User: What is the target, and where does the binder sit?

Advisor: The target is a bacterial family 2 glycosyl transferase, possibly just one domain of it. The site spans several helices and nearby loops, mixing charged and hydrophobic side chains.

User: The binder is a nanobody, numbered sequentially along its chain.

Target: MRVSLIITTYNWQEALALVLASALRQTRLPDEIIVADDGSADGTSELVREVARQTPIPVHHCWQEDKGFRAARARNRAIAAATGEYVILIDGDIVPDRHFIEDHLLAARQGFFVQGGRVLLDQRRTRELLAGREVNLSFFARGLANRKNALRSRLLSLFFSCQAHGLSGIKTCNFAFFRADALAVNGFAEDFEGWGREDSDFAARLLNYGSRRWNLRFQAVAFHLYHPVQSRERLPANDTLLARTVTDNLVWCVNGIQKSTIESQKQ

Starting binder: EVQLVESGGGLVQPGGSLRLSCVGSGRFYSVGSMGWYRQAPGQEPEFLARIYANGLTTYADSVKGRFTISRDLAKSTVYLQMDYLKPEDTAVYYCNARLSPRGDEAWGQGTQVTVSS

A model of the two together, with the target as the first chain:
Amino acid sequence: MRVSLIITTYNWQEALALVLASALRQTRLPDEIIVADDGSADGTSELVREVARQTPIPVHHCWQEDKGFRAARARNRAIAAATGEYVILIDGDIVPDRHFIEDHLLAARQGFFVQGGRVLLDQRRTRELLAGREVNLSFFARGLANRKNALRSRLLSLFFSCQAHGLSGIKTCNFAFFRADALAVNGFAEDFEGWGREDSDFAARLLNYGSRRWNLRFQAVAFHLYHPVQSRERLPANDTLLARTVTDNLVWCVNGIQKSTIESQKQ
Amino acid sequence: EVQLVESGGGLVQPGGSLRLSCVGSGRFYSVGSMGWYRQAPGQEPEFLARIYANGLTTYADSVKGRFTISRDLAKSTVYLQMDYLKPEDTAVYYCNARLSPRGDEAWGQGTQVTVSS
């Protein structure tokens, strides 16, 4: 099964360099990497180009003009460009464990999308990783939040991974789905701007489509670098958009990968 | 709180070579990458090269193949080897450090490179 790894990024070239290096050290390499760039003006372009030159794995830079926080649009452009049957989605500050791709592929099943976990790193551990130092990231290491998610165990995964039916805990920073299912719901709703809820809306439309949520525990381990809190100014407006998707059982979003119009309703 | 000092600039004939050095001090443990820029009079600053913590290097197309960035971690020093210099390479050369977490940059005061016969 071909897999596309999509990495969402904005103006953090050092984190992206670390994430790309980790993505290329996997026990099962992705078949392609797509950098979904929400308008970086730093050295991201040169970085992606050089990484692409050093590996036989296709690495594509999917850049868009910086018009604020538009993660949904950046992800949609990457999904549209993807050639893999299966898509794994992370943020450019998510450092995957060495078995991350292998674990996601082992969990992949038709009719499901996968919600993975993350381990939160404090500022000190983040600085150390970004400076290239060896960092202890085991369950007992200092500077971890959600530290149980640092455990990788197939046995624990068999016991604790489960189907879920709601939107609680949806985060597309460690998320996987079949590309065909994403296209069937028209990807992310691009009406979501600013931080929050575009991921929940996407999951809601996948559920409304008939896909099922698998919460993957103790596999597909990923470490989230510390960053300052994003503005939540848009969150009330985004909550309103999400509430409509849920209450109206929406599947297809109008402003997604394909830009549908409502001109037929105006006839 | 990271200080950068460039050295190694000077006058060189076309086709010649120079090696610039950038010595860092202060809270250097927070540096995620280091790079070189240049600015000629009346021009916008130009990115030249960058080295990341994992050793990956990137270059502007205008200098790829002629310039080489390298580092000595024990000395907190970054180098720019410049070969096959042209009069167009005449500029003030600046060292840059990008700090972690994201946001802050440190700059040196610059060193003059003049390529003239």

What kind of evidence do we have?

Advisor: All structures and binding changes are computed, with none confirmed by measurement. Each round is compared with the parent, the best design so far.

User: Round 1 makes R98K, P101Q and R102D in CDR3. Arg98 touches target Gln13 and forms salt bridges with Glu14 and Asp42. Pro101 rests on target Gln123, and Arg102 on Trp12. Does the binder attach better?

Advisor: No, it is predicted to attach less well, so the parent stays. Lys98 touches only target Glu14, Gln101 meets Arg127, and Asp102 has no steady partner. The lost salt bridges may matter, but the edits come together.

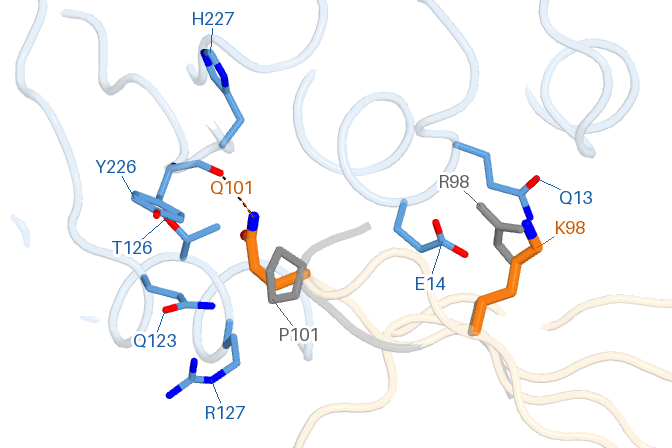
P101Q and R98K near target Gln13, Glu14, Gln123 and Arg127, with old side chains gray, new ones orange and target residues blue. Each close-up shows one of several predicted models, with close polar atoms joined by dashes; the text counts only contacts that most of the models share.

User: Round 2 tries R98K alone, replacing that same bridging arginine. True or false: the binder no longer binds as well as the parent.

Advisor: True, predicted binding is weaker, and the edit is dropped. Lys98 touches target Glu14 but makes no salt bridge. Charge alone seems insufficient: arginine's longer reach and broad guanidinium group probably suit this acidic patch.

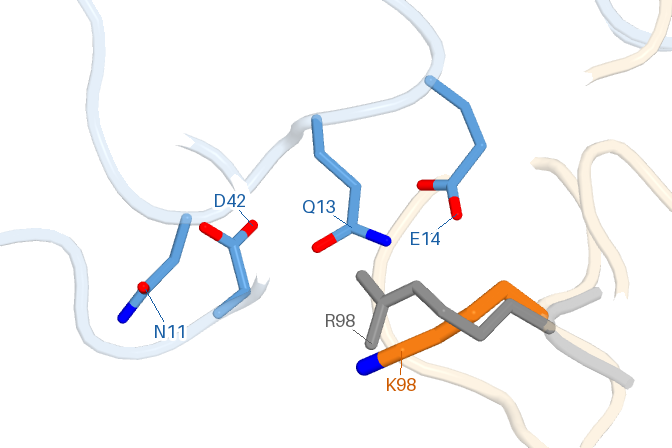
R98K beside target Gln13, Glu14 and Asp42.

User: Round 3 makes R50Y, Y52L and T57H in CDR2. Arg50 grazes target Gln13, and Thr57 grazes Glu50. Tyr52 hydrogen-bonds to target Gln13 and lies against Glu14, Ala17 and Leu47. Is binding tightened or loosened?

Advisor: Greatly loosened, by the prediction, and the parent stays. No reliable pose emerges. Losing Tyr52's ring and hydroxyl is a plausible cause, though it is not isolated.

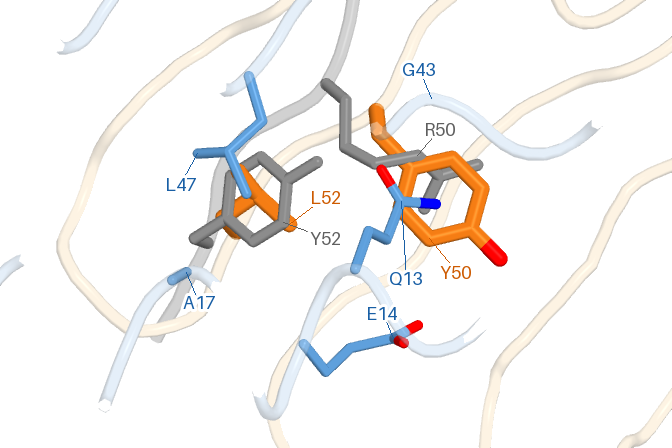
Y52L and R50Y near target Gln13, Glu14, Ala17 and Leu47.

User: Round 4 makes T58F in CDR2, where the threonine sits against target Glu46 and Glu50. Does the binder attach better?

Advisor: No, it is predicted to attach far less well, so Thr58 stays. The model cannot place the binder with confidence. A bulky ring may fit poorly against this acidic stretch of helix.

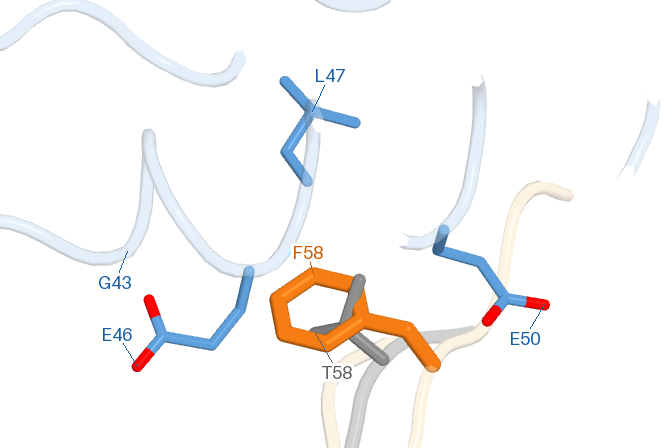
T58F beside target Glu46, Leu47 and Glu50.

User: Round 5 makes A53N in CDR2, where the alanine touches target Ala131. True or false: the binder no longer binds as well as the parent.

Advisor: True, computed binding is much weaker, and Ala53 stays. Asn53 keeps that contact and hydrogen-bonds to the backbone of target Leu130. However, binder Tyr29 loses its hydrogen bond to target Arg133, binder Asp61 loses its salt bridge to Arg49, and binder Leu56 shifts from Glu50 to Leu47. The larger side chain probably nudges the whole binder.

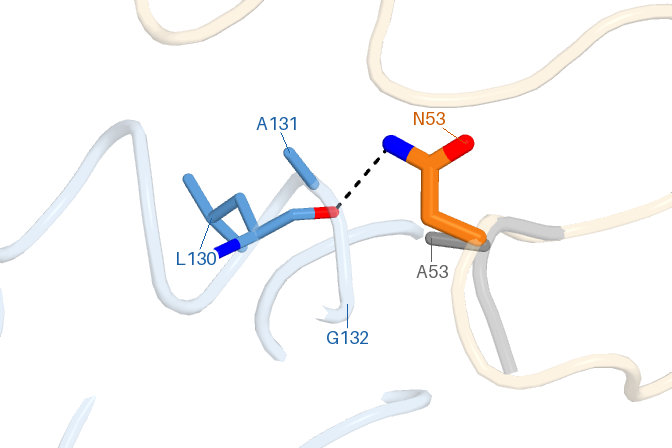
A53N beside target Leu130, Ala131 and Gly132.

User: Round 6 makes R50K, replacing the CDR2 arginine that only brushes target Gln13. Is binding tightened or loosened?

Advisor: Sharply loosened in the model, so Arg50 stays. Lys50 settles against target Gln13, while binder Arg98 loses that residue and binder Thr58 loses target Glu50. Arg50 may support its neighbors more than it grips the target.

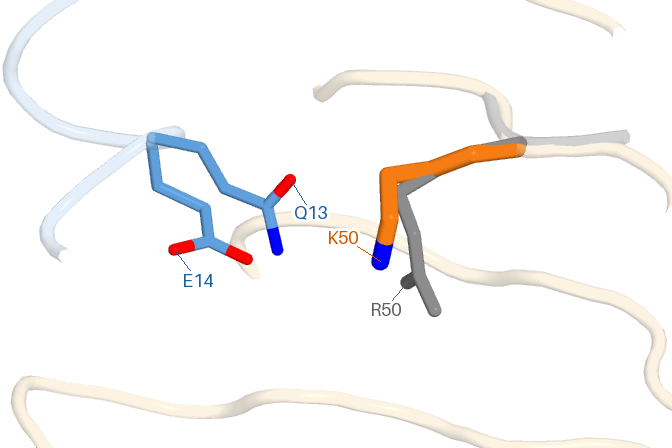
R50K near target Gln13 and Glu14.

User: Round 7 makes N54L in CDR2, with S100A and P101F in CDR3. Asn54 grazes target Ala17 and Ala21, Ser100 rests on Arg127 and Leu130, and Pro101 on Gln123. Does the binder attach better?

Advisor: Yes, it is predicted to attach better, and all three edits enter the parent. Leu54 nestles against target Leu18 and Ala21. Ala100 keeps the serine's contacts and adds a backbone hydrogen bond to target Trp12. Phe101 reaches target Trp12, Gln123, Thr126 and Tyr226.

Nearby, binder Ala53 shifts to target Leu130, and binder Tyr29 loses its bond to Arg133. Covering more hydrophobic surface probably outweighs that loss, though no single edit can take the credit.

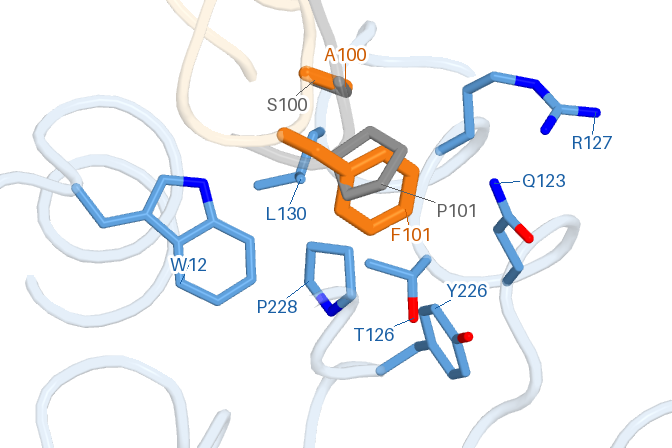
P101F and S100A among target Trp12, Gln123, Arg127, Leu130 and Tyr226.

User: Round 8 makes F101Y, altering the ring that meets target Trp12, Gln123, Thr126 and Tyr226. True or false: the binder no longer binds as well as the parent.

Advisor: True, it is expected to bind far less well, and Phe101 stays. Tyr101 holds no steady contact. The added hydroxyl may lack room or a partner in this niche.

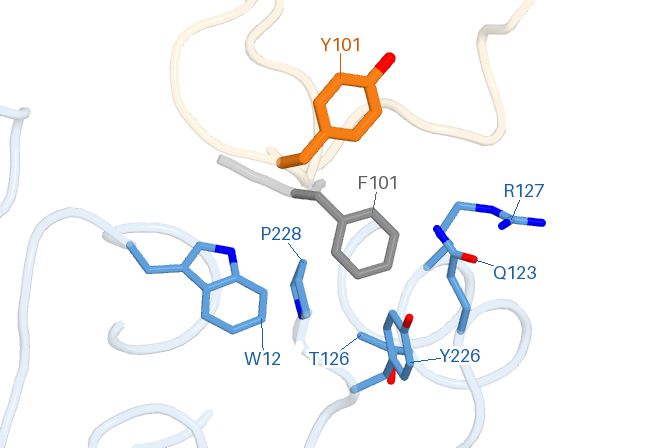
F101Y near target Trp12, Gln123, Thr126 and Tyr226.

User: Round 9 makes Y29N in CDR1, plus A53L and R98K. Tyr29 now touches target Arg127, Ala53 touches Leu130, and Arg98 bonds with Gln13 and Glu14. Is binding tightened or loosened?

Advisor: Loosened a great deal, according to the prediction, and none is kept. There is no dependable pose. R98K has already scored poorly alone and Leu53 may crowd the target, but their shares are unknown.

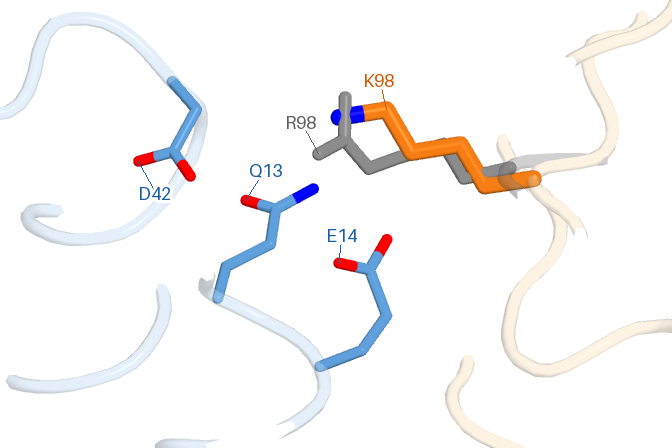
R98K near target Gln13, Glu14 and Asp42.

User: Round 10 makes S30E in CDR1 and L99M in CDR3. Ser30 only skims target Arg127, and Leu99 skims Glu14. Does the binder attach better?

Advisor: Yes, predicted attachment improves, and both edits join the parent. Both contacts remain marginal, and binder Asp61 comes near the like-charged target Glu50. Glu30 might attract target Arg127 from a distance, but the contacts do not explain the gain.

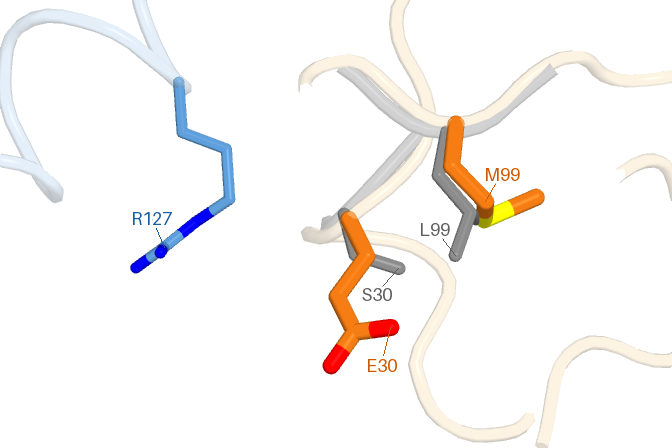
S30E and L99M, with target Arg127.

User: Round 11 makes R50H and Y59F in CDR2. Arg50 lightly touches target Gln13, and Tyr59 lightly touches Glu50. True or false: the binder no longer binds as well as the parent.

Advisor: True, modelled binding is weaker, so both are dropped. Phe59 stays peripheral, His50 has no stable contact, and binder Arg98 loses its hydrogen bond to target Gln13. That fits a supporting role for Arg50, although Y59F may contribute.

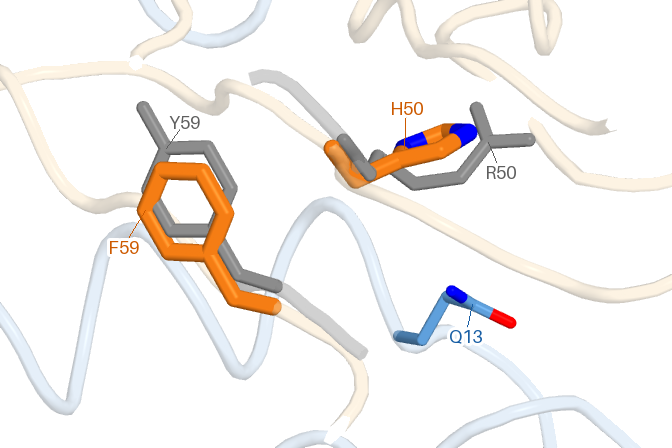
Y59F and R50H, with target Gln13.

User: Round 12 makes R102P in CDR3, where the arginine leans on target Trp12. Is binding tightened or loosened?

Advisor: Tightened, by the look of the prediction, and the parent takes Pro102. It leans on the same tryptophan, so the contacts offer no clear reason. Proline may stiffen the loop in a useful shape beside binder Phe101.

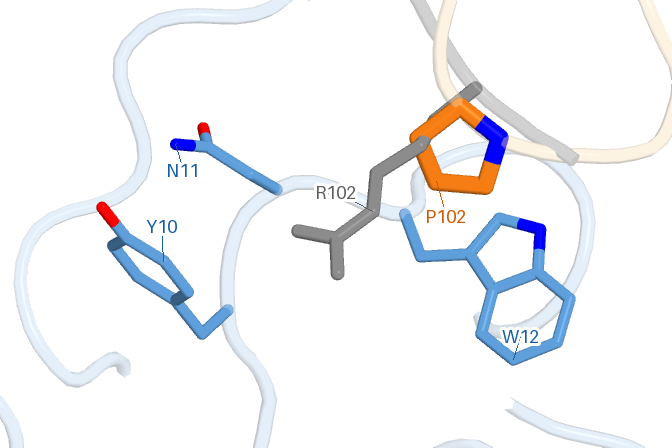
R102P beside target Tyr10, Asn11 and Trp12.

User: Round 13 makes A53S, F101N and P102M. Ala53 touches target Leu130 and Pro102 touches Trp12, while Phe101 contacts Trp12, Gln123, Thr126, Arg127 and Tyr226. Does the binder attach better?

Advisor: No, predicted attachment is far poorer, and the parent stays. Ser53 hydrogen-bonds to the backbone of target Leu130 and Met102 adds target Pro228, but Asn101 scarcely reaches the target. Binder Leu54 also loses target Ala21 and Arg25. Removing the aromatic ring is a likely cause, though not an isolated one.

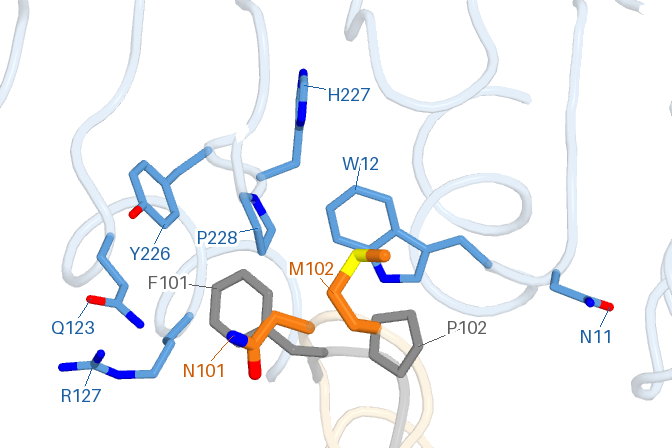
F101N and P102M near target Trp12, Gln123, Tyr226 and Pro228.

User: Round 14 makes S33H in CDR1, with F101L and P102F. Ser33 hydrogen-bonds to target Glu14, Phe101 fills the niche by Trp12 and Tyr226, and Pro102 touches Trp12. True or false: the binder no longer binds as well as the parent.

Advisor: True, computed binding falls steeply, and none is kept. His33 retains the hydrogen bond, but binder Tyr52 loses target Glu14. Leu101 touches only target Trp12 and Gln123, while Phe102 meets Gln123, Tyr226 and Pro228. Moving the ring along the loop apparently fails to compensate, though His33 may also disturb the fit.

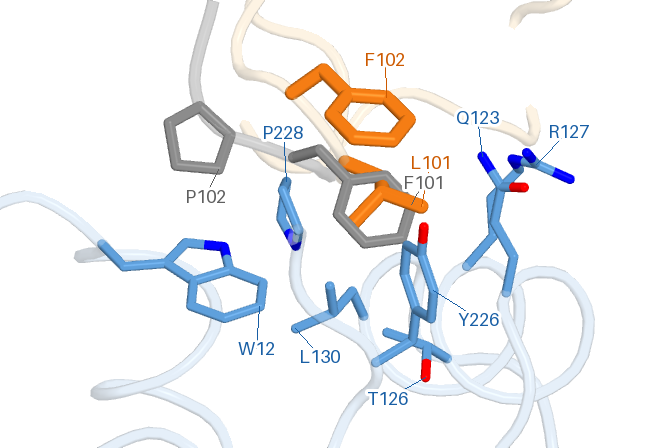
F101L and P102F near target Trp12, Gln123, Tyr226 and Pro228.

User: Round 15 makes T58Y, where the threonine now rests on target Leu47 and Glu50. Is binding tightened or loosened?

Advisor: Loosened in the prediction, so Thr58 stays. Tyr58 lies against target Glu46 and Glu50, and binder Arg98 loses its hydrogen bond to Gln13. As with phenylalanine, the ring may be too bulky.

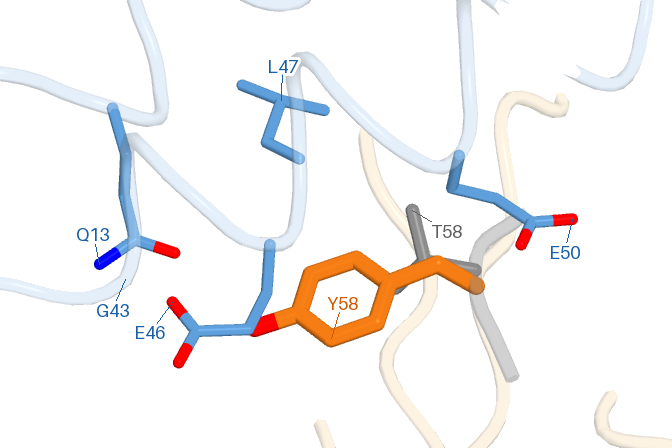
T58Y beside target Glu46, Leu47 and Glu50.

User: Which design is best overall?

Advisor: The round 12 design, carrying S30E, N54L, L99M, S100A, P101F and R102P. It has a confidently modelled interface and is predicted to bind far better than the start.

Final binder: EVQLVESGGGLVQPGGSLRLSCVGSGRFYEVGSMGWYRQAPGQEPEFLARIYALGLTTYADSVKGRFTISRDLAKSTVYLQMDYLKPEDTAVYYCNARMAFPGDEAWGQGTQVTVSS

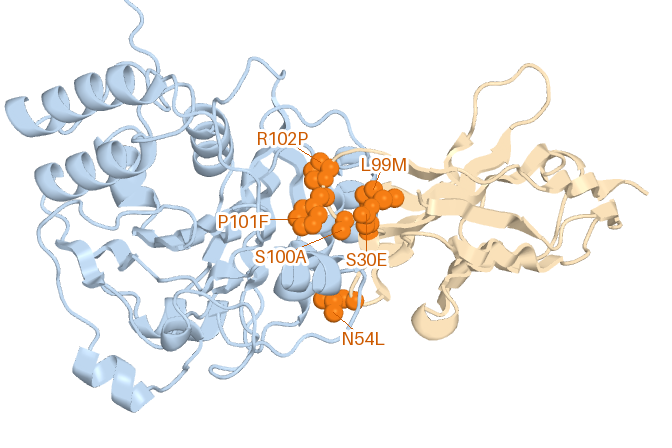
The final complex, with the target pale blue, the binder pale orange and side chains that differ from the start as orange spheres.

User: What does this target want from a binder?

Advisor: The predictions favor a polar anchor beside hydrophobic packing. Binder Ser33, Tyr52 and Arg98 hydrogen-bond or form salt bridges with target Gln13 and Glu14, probably supported by binder Arg50. Binder Phe101 supplies a nonpolar ring between target Trp12 and Tyr226, flanked by small Ala100 and rigid Pro102. Binder Leu54 covers target Leu18 and Ala21, though its benefit is never isolated.

They also favor compact binder residues at 53 and 58, namely alanine and threonine. They argue against lysine at 50 or 98, tyrosine at 101, aromatic rings at 58, and gaining a hydrogen bond at 53 at the expense of surrounding contacts.